# Side-chain swaps in a minibinder against a LuxR-family regulator

The target was a two-component transcriptional regulator of the LuxR family, from Alphaproteobacteria.

Target sequence: MGQTAYSIILVDDHDVVRQGIKMLLENHGSFDVVAECADGGAGLEKAKQLVPDIILLDISMPDVTGIEILEEVRRWCPETRIAILTGLTSRKLLAQAWENGVDGIFLKTSNSRDLAHELKLVCEGNRRLPPEVAELLDEEKGQEKLTQREAQILFAIARGETNATIARRLGISANTVDNHRSNIMRKLGAHSVAELLALALREGLLDSAKQT

Starting binder: SESIDRAAEEIRENHPEFAEQPPGAAEKLVRYAVDGDIESILELLKGSDLTWFEALELMAFLVEVLEENGFEPTPEQIRALLRVFVPYYEYRRQ

A model of the two together, with the target as the first chain:
């Protein structure tokens, strides 16, 4: 059924993983892998040249600058479907990709989905957001909701201030500081101050521009 | 051998989700790969809780680790190791 096969470009910098995905897709029989690319720029150039039905992109690759490749593919190849297959759990990057209108987001860690079948649904015009990805996006919205007081205390923790110093400077009780710290720890999923600070840096919560 | 032990340790460090089910799984995986015993690799994977994609990642890492530890798999050996993924994918999707 050559005319029922969807043309697909695979973009993933891990050669062996890409070979496995190709084997899976070709064994399924609905896909013709027309190009394989190790970086997003090559993927874009091949998409412009070949105008595939779908591009499968790992947005965690070192040379991908966030959502810029997605925007370029959409601009130059408006009929090409865009699906993300990624092992990273950066909720912010996934939310950005979804808001940019990608046609599907899939996790390399998911066991519950037949990837080839899901990609076929995307090619048929169905936008796919598996429940496990949807849950991650909902948690990202929750993390953006540190209160202004919680953000102030997070910055103070990052500066190395003690609870007593924070309490004195903010004009609140030490117990109130403790409650805020517990809420921050819970909201970020941290079990230690070191973990808290690492997570806060990764999520961009220590951006001083937001303090004002 | 010491090369097998080093490769197995790398697998335990980077794929604990596999290496802890059952004990010794990492050593078996490396030994079967060195011996070209593809059927035993498939049965080892079937005994795990890995998703099909985790199995693909594990097999990709196994190839990398074998190369790094001096086993020098040929392109044909690499393809044989990766082909385990296809029957495992079919097993998991049912």
């Amino acid at each position: 059924m050559g005319q029922t096969a969807y043309s697909i470009i695979l973009v993933d910098d891990h050669d062996v993983v890409r070979q496995g995905i190709k084997m899976l897709l070709e064994n399924h029989g609905s896909f013709d892998v027309v190009a394989e690319c190790a970086d997003g720029g090559a993927g874009l150039e091949k998409a412009k040249q070949l105008v595939p039905d779908i591009i499968l992109l790992d947005i965690s690759m070192p040379d991908v600058t966030g959502i810029e490749i997605l925007e370029e593919v959409r601009r130059w190849c408006p009929e090409t479907r865009i699906a993300i297959l990624t092992g990273l759990t950066s909720r912010k990057l996934l939310a950005q990709a979804w808001e940019n209108g990608v046609d599907g987001i899939f996790l390399k860690t998911s066991n519950s989905r037949d990837l080839a079948h899901e990609l076929k649904l995307v090619c048929e015009g169905n936008r796919r957001l598996p429940p496990e990805v949807a849950e991650l996006l909902d948690e990202e919205k929750g993390q953006e909701k540190l209160t202004q007081r919680e953000a102030q205390i997070l910055f103070a923790i990052a500066r190395g201030e003690t609870n007593a110093t924070i309490a004195r400077r903010l004009g609140i009780s030490a117990n109130t500081v403790d409650n805020h710290r517990s809420n921050i720890m819970r909201k970020l999923g941290a079990h230690s101050v070191a973990e808290l600070l690492a997570l806060a840096l990764r999520e961009g919560l220590l951006d001083s521009a937001k303090q004002t | 051998s010491e090369s097998i032990d080093r490769a197995a340790e790398e697998i335990r460090e980077n794929h604990p989700e596999f290496a802890e089910q059952p004990p010794g799984a990492a050593e078996k995986l490396v030994r079967y790969a060195v011996d070209g015993d593809i059927e035993s690799i498939l049965e080892l994977l079937k005994g795990s809780d890995l998703t099909w994609f985790e199995a693909l990642e594990l097999m990709a890492f196994l190839v990398e680790v074998l190369e790094e530890n001096g086993f020098e798999p040929t392109p044909e050996q690499i393809r044989a190791l990766l082909r385990v993924f296809v029957p495992y994918y079919e097993y998991r999707r049912q």

Every structure and binding outcome described here was computed, and none was measured.

## Phenylalanine 53 to lysine, arginine 92 to tyrosine

This mutant was predicted to bind worse than the reference, the best design so far, which was initially the starting binder. Binder Phe53, in helix 5, had rested against target Val17, Ile21 and Lys108, while Arg92 only grazed target Asn111. The mutant could not be placed reliably, but a lysine would plausibly be unwelcome among hydrophobic residues and beside another positive charge.

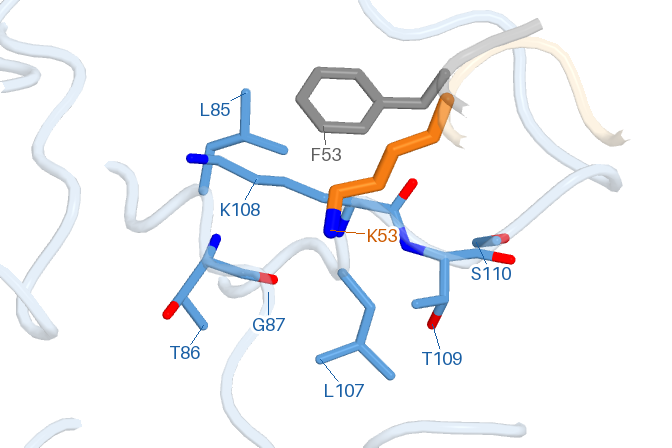
Phenylalanine 53 to lysine, overlaid on the earlier pose near target Leu85 and Lys108, with the old side chain gray, the new orange and the target's residues blue. Here and below, any dashes link polar atoms that lie close in one sampled model; some don't hold up in repeat predictions, and the text doesn't count them.

## Threonine 51 to serine, arginine 93 to leucine

Predicted binding was weaker. The binder's loop residue Thr51 had touched target Thr109, Ser110 and Asn111, and Arg93 had formed a salt bridge with target Asp114. Leucine cannot form that bridge, although the uncertain pose left the cause open.

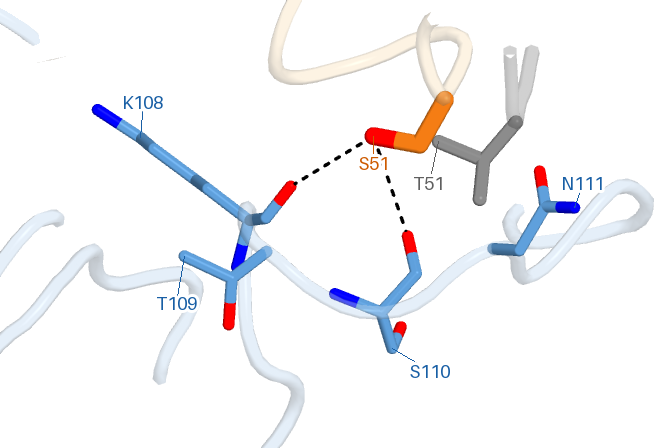
Threonine 51 to serine, beside target Lys108 through Asn111.

## Glutamate 57 to aspartate, glutamate 64 to proline

These swaps were predicted to destabilize the complex. Binder Glu57 had only brushed target Val17, and Glu64 had no lasting contact. No dependable pose emerged, perhaps because proline, lacking a backbone hydrogen-bond donor, disturbed helix 5.

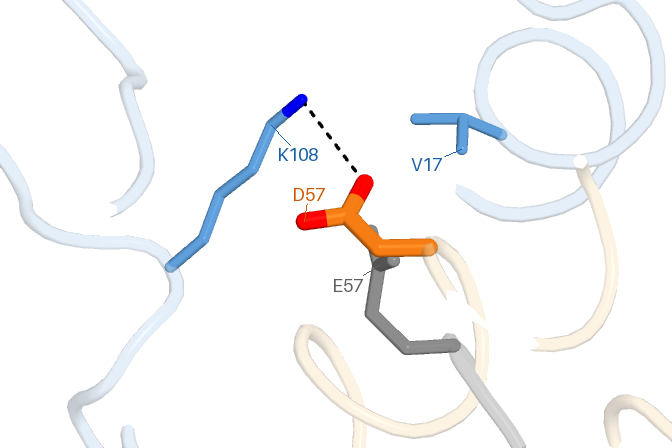
Glutamate 57 to aspartate, near target Val17 and Lys108.

## Threonine 51 to valine, phenylalanine 53 to serine, arginine 92 to valine

Predicted binding was essentially unchanged, and the reference stayed. Binder Ser53 gave up the contacts with target Val17 and Ile21 but hydrogen-bonded to the Lys108 backbone. Val51 retained target Thr109 and Asn111, and Val92 settled against Asn111. These gains may have offset the missing ring.

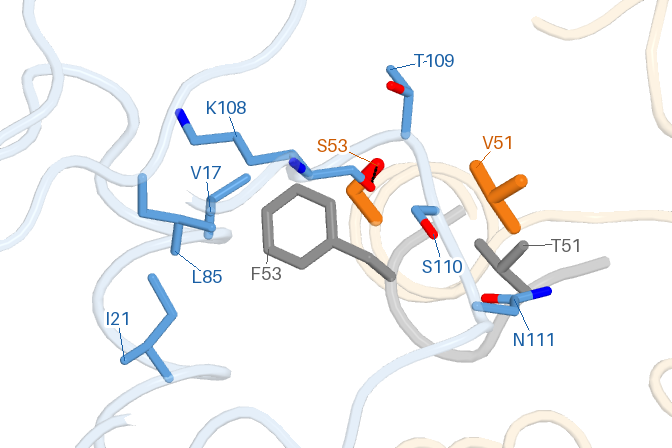
Threonine 51 to valine and phenylalanine 53 to serine, with target Val17, Ile21, Lys108 and Asn111.

## Valine 86 to alanine, tyrosine 89 to phenylalanine

The mutant was predicted to bind worse. In helix 6, binder Val86 had skimmed target Met23 and Asn27, while Tyr89 lay against target Leu24 and hydrogen-bonded to Asp114. Losing bulk or the hydroxyl could have mattered, but the model gave no trustworthy placement.

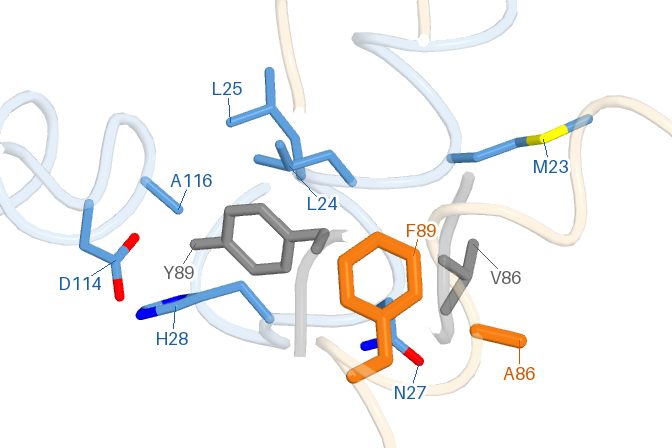
Valine 86 to alanine and tyrosine 89 to phenylalanine, overlaid on the earlier pose near target Met23, Leu24, Asn27 and Asp114.

## Glutamine 21 to serine, valine 34 to isoleucine, tyrosine 89 to phenylalanine

Again predicted binding was weaker, and the pose uncertain. Binder Gln21 and Val34 had made no persistent contact with the target. Suspicion therefore fell on the Tyr89 hydroxyl, missing from both this mutant and the previous one.

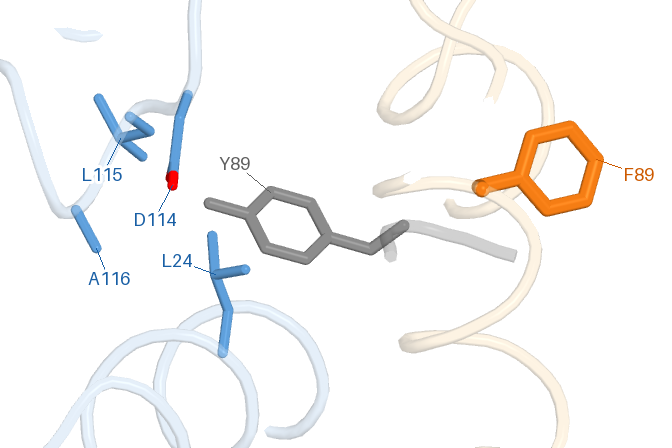
Tyrosine 89 to phenylalanine, near target Leu24, Asp114 and Leu115.

## Threonine 51 to isoleucine, phenylalanine 85 to tryptophan

Together these swaps were predicted to destabilize the complex. Binder Phe85 had covered target Gly20 and Leu24, where the glycine allows a close approach. A larger ring there, or isoleucine against the target's Thr109 loop, may have crowded the interface, though no reliable pose showed this.

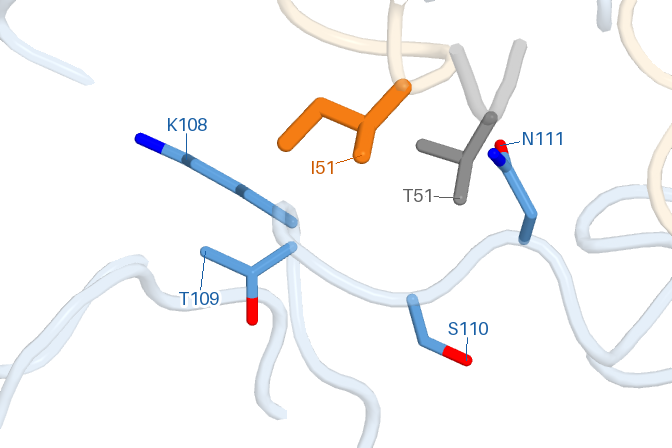
Threonine 51 to isoleucine, beside target Lys108 through Asn111.

## Threonine 51 to serine, glutamate 64 to aspartate, glutamate 67 to arginine

Predicted binding was far stronger, and this mutant became the reference. Neither binder glutamate had engaged the target steadily. Now Asp64 hydrogen-bonded to target His14, Arg67 formed a salt bridge with target Asp15, and binder Val63 reached target Val16. Ser51 touched only target Asn111. The added polar pairs along helix 5 offered the likeliest explanation, although no swap was tested alone.

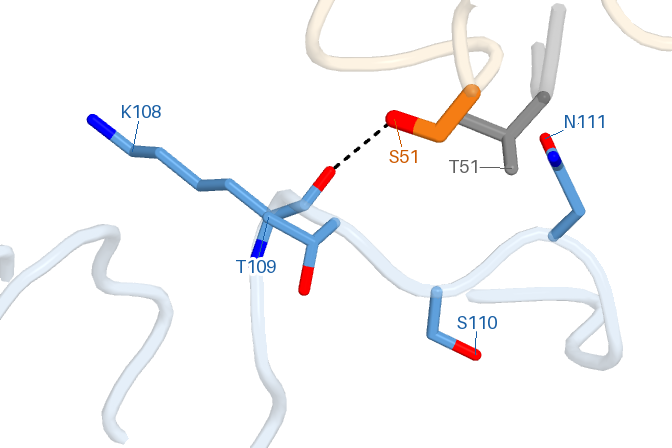
Threonine 51 to serine, with target Lys108, Thr109, Ser110 and Asn111.

## Phenylalanine 53 to tyrosine, valine 86 to isoleucine

The pair was predicted to stabilize the complex further and was carried forward. Binder Tyr53 kept the ring's contacts with target Val17, Leu85 and Lys108, lost Ile21, and added a hydrogen bond to Asp12. The longer Ile86 reached target Leu24 as well as Met23 and Asn27. Either addition could have helped.

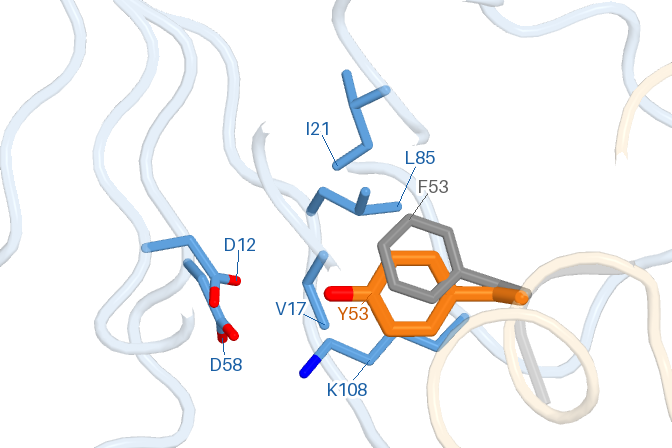
Phenylalanine 53 to tyrosine, among target Asp12, Val17, Leu85 and Lys108.

## Glutamate 20 to alanine, valine 65 to alanine, isoleucine 78 to valine

This mutant was predicted to bind worse than the new reference. Binder positions 20 and 65 lay outside the interface, but shortening Ile78 in helix 6 loosened its contact with target Val16. Binder Tyr53 also lost its bond to target Asp12, for no reason evident from the contacts.

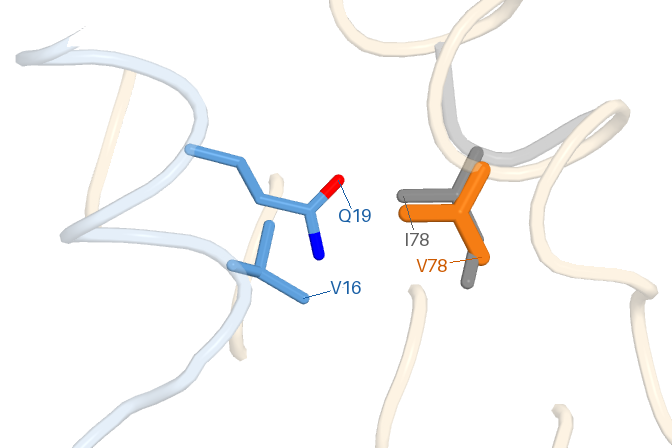
Isoleucine 78 to valine, near target Val16 and Gln19.

## Glutamate 54 to lysine, alanine 60 to leucine, tyrosine 89 to arginine

Predicted binding was much weaker, with no credible pose. Binder Ala60 had fitted against target His14 and Val16, perhaps leaving no room for leucine. Tyr89 had hydrogen-bonded to target Asp114 and the Leu115 backbone, a geometry arginine might not reproduce. Lys54 also put a positive charge near target Lys108.

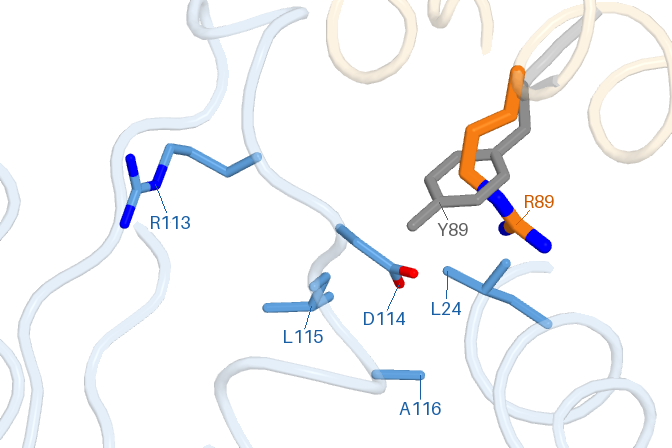
Tyrosine 89 to arginine, overlaid on the earlier pose near target Leu24, Asp114 and Leu115.

## Arginine 67 to asparagine, tyrosine 89 to phenylalanine, arginine 93 to methionine

The mutant was predicted to bind far worse. Binder Asn67 lost the salt bridge to target Asp15, and Phe89 still met target Leu24 but made no hydrogen bonds. Met93 touched target Asn111, Arg113 and Asp114 without the former salt bridge, while binder Tyr53 switched from target Asp12 to Asp58. The combined loss of polar anchors was the probable cause.

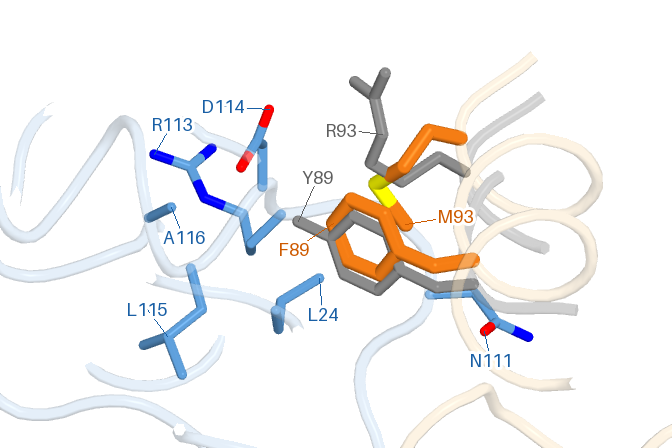
Tyrosine 89 to phenylalanine and arginine 93 to methionine, with target Leu24, Asn111, Arg113 and Asp114.

## Arginine 79 to lysine, tyrosine 89 to proline

These swaps were predicted to destabilize the complex. Binder position 79 remained marginal, but Pro89 touched target Asn27 in place of the tyrosine's partners and may have distorted helix 6. The binder shifted, losing hydrogen bonds from Ser51 to the target Lys108 backbone and from the Trp52 backbone to target Asn111.

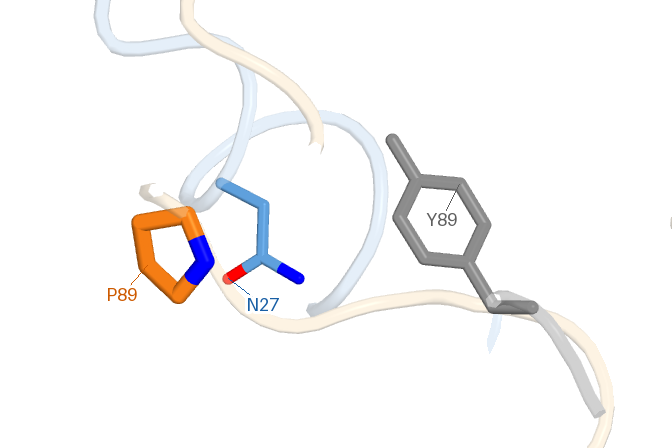
Tyrosine 89 to proline, near target Asn27, with the old binder overlaid on the new pose.

## Serine 51 to threonine, tyrosine 53 to isoleucine, arginine 92 to lysine

Predicted binding was substantially weaker. Binder Ile53 retained only target Lys108, losing Asp12, Val17 and Leu85. Thr51 lacked the serine's bond to the Lys108 backbone, and Lys92 drew back from target Asn111. Unlike the earlier serine at 53, isoleucine offered no hydrogen bond in compensation, which may explain part of the loss.

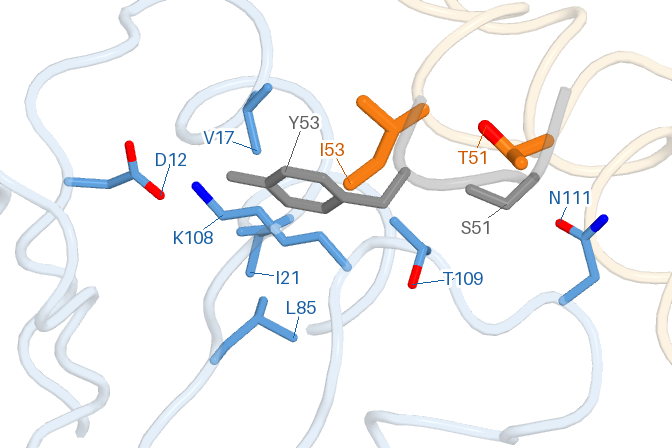
Serine 51 to threonine and tyrosine 53 to isoleucine, with target Asp12, Val17, Leu85 and Lys108.

## Arginine 83 to glutamine, arginine 93 to leucine

This mutant was predicted to bind better and replaced the reference. Binder Gln83, like the arginine, only grazed target Met23. Leu93 traded the salt bridge for packing against target Arg113 and Asp114, and binder Leu56 gained target Ile21. The bridge thus appeared dispensable here, although leucine 93 had earlier belonged to a mutant with weaker predicted binding.

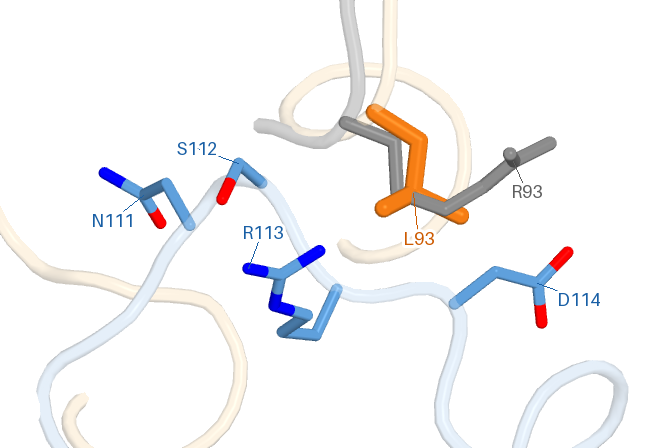
Arginine 93 to leucine, near target Asn111, Arg113 and Asp114.

## Methionine 59 to tryptophan, arginine 92 to leucine

Predicted binding became far weaker. Binder Trp59 still only brushed target Val16, and Leu92 lost target Asn111. Binder Leu56 and Phe85 left target Ile21 and Gly20, respectively, despite new contacts elsewhere. Since valine had been tolerated at 92 in another mutant, the bulky tryptophan may have disturbed the packing.

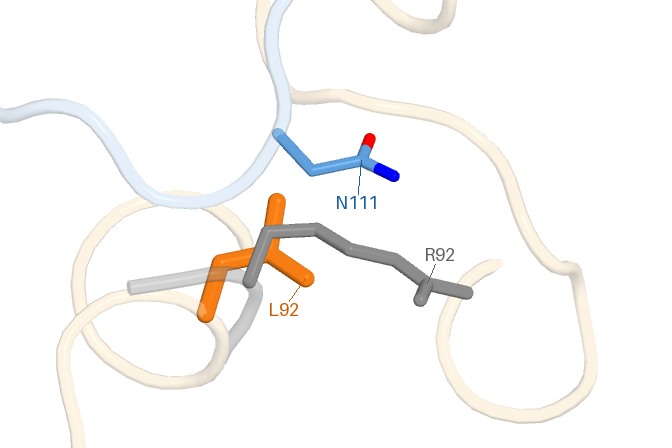
Arginine 92 to leucine, near target Asn111.

## Serine 51 to leucine, alanine 60 to serine

The swaps were predicted to destabilize the complex severely. Binder Leu51 could not keep the hydrogen bond to the target Lys108 backbone, and Ser60 lost target His14. Perhaps to accommodate the leucine, the binder moved, separating its Trp52, Tyr53 and Leu56 from target Leu115, Leu85 and Val17, respectively.

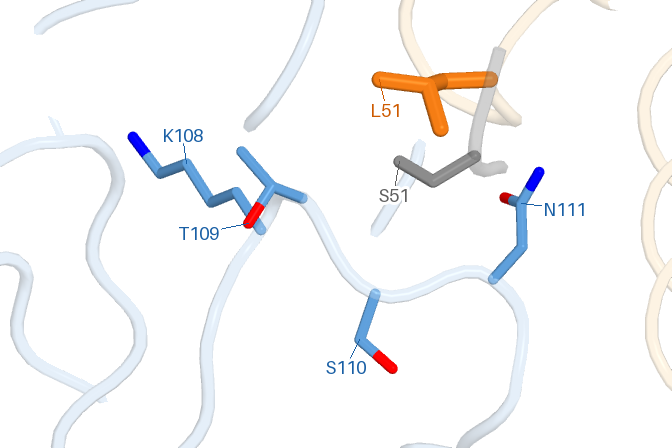
Serine 51 to leucine, beside target Lys108 through Asn111.

## Tryptophan 52 to arginine, leucine 56 to serine

The mutant was predicted to bind much worse and had no settled pose. Binder Trp52 had lain against target Ile21 and Leu115 and hydrogen-bonded to the Arg113 backbone, while Leu56 covered target Val17, Gly20 and Ile21. Polar replacements presumably stripped the interface of its hydrophobic centre.

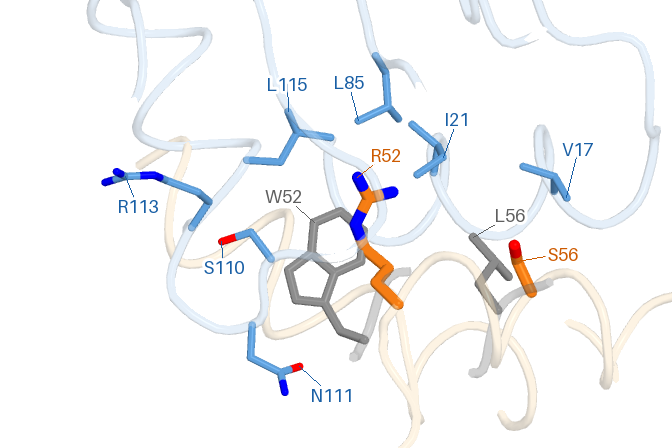
Tryptophan 52 to arginine and leucine 56 to serine, overlaid on the earlier pose near target Val17, Ile21 and Leu115.

## The combined swaps

The best design overall carried Ser51, Tyr53, Asp64, Arg67, Gln83, Ile86 and Leu93. It was predicted to bind far better than the starting binder, with a confidently modelled interface.

Final binder: SESIDRAAEEIRENHPEFAEQPPGAAEKLVRYAVDGDIESILELLKGSDLSWYEALELMAFLVDVLRENGFEPTPEQIRALLQVFIPYYEYRLQ

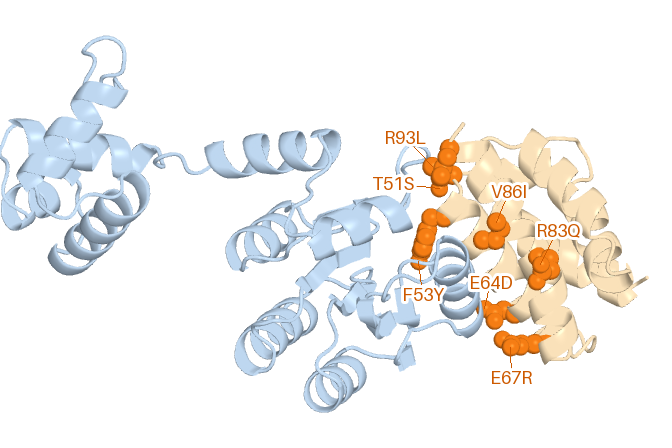
The final complex, with the target pale blue, the binder pale orange and the side chains that differ from the start as orange spheres.

## What the predictions favored

Because swaps came in groups, the preferences at single positions remained inferences. The predictions favored hydrophobic cover for the target helix running through Val16, Val17, Gly20, Ile21, Met23 and Leu24. Binder Trp52, Leu56, Val63, Leu82, Phe85 and Ile86 supplied it, with a small alanine at 60.

Around this centre they favored well-placed polar partners. Binder Tyr53 and Tyr89 combined ring packing with hydrogen bonds to target Asp12 and Asp114, respectively. Binder Ser51 met the target Lys108 backbone, Asp64 paired with target His14, and Arg67 with target Asp15. At binder position 93, leucine packing served without a salt bridge.

Weaker predicted binding accompanied prolines in helices 5 and 6, polar replacements at 52 and 56, lysine or isoleucine at 53, bulkier residues at 51, 59, 60 or 85, and every replacement tried for Tyr89.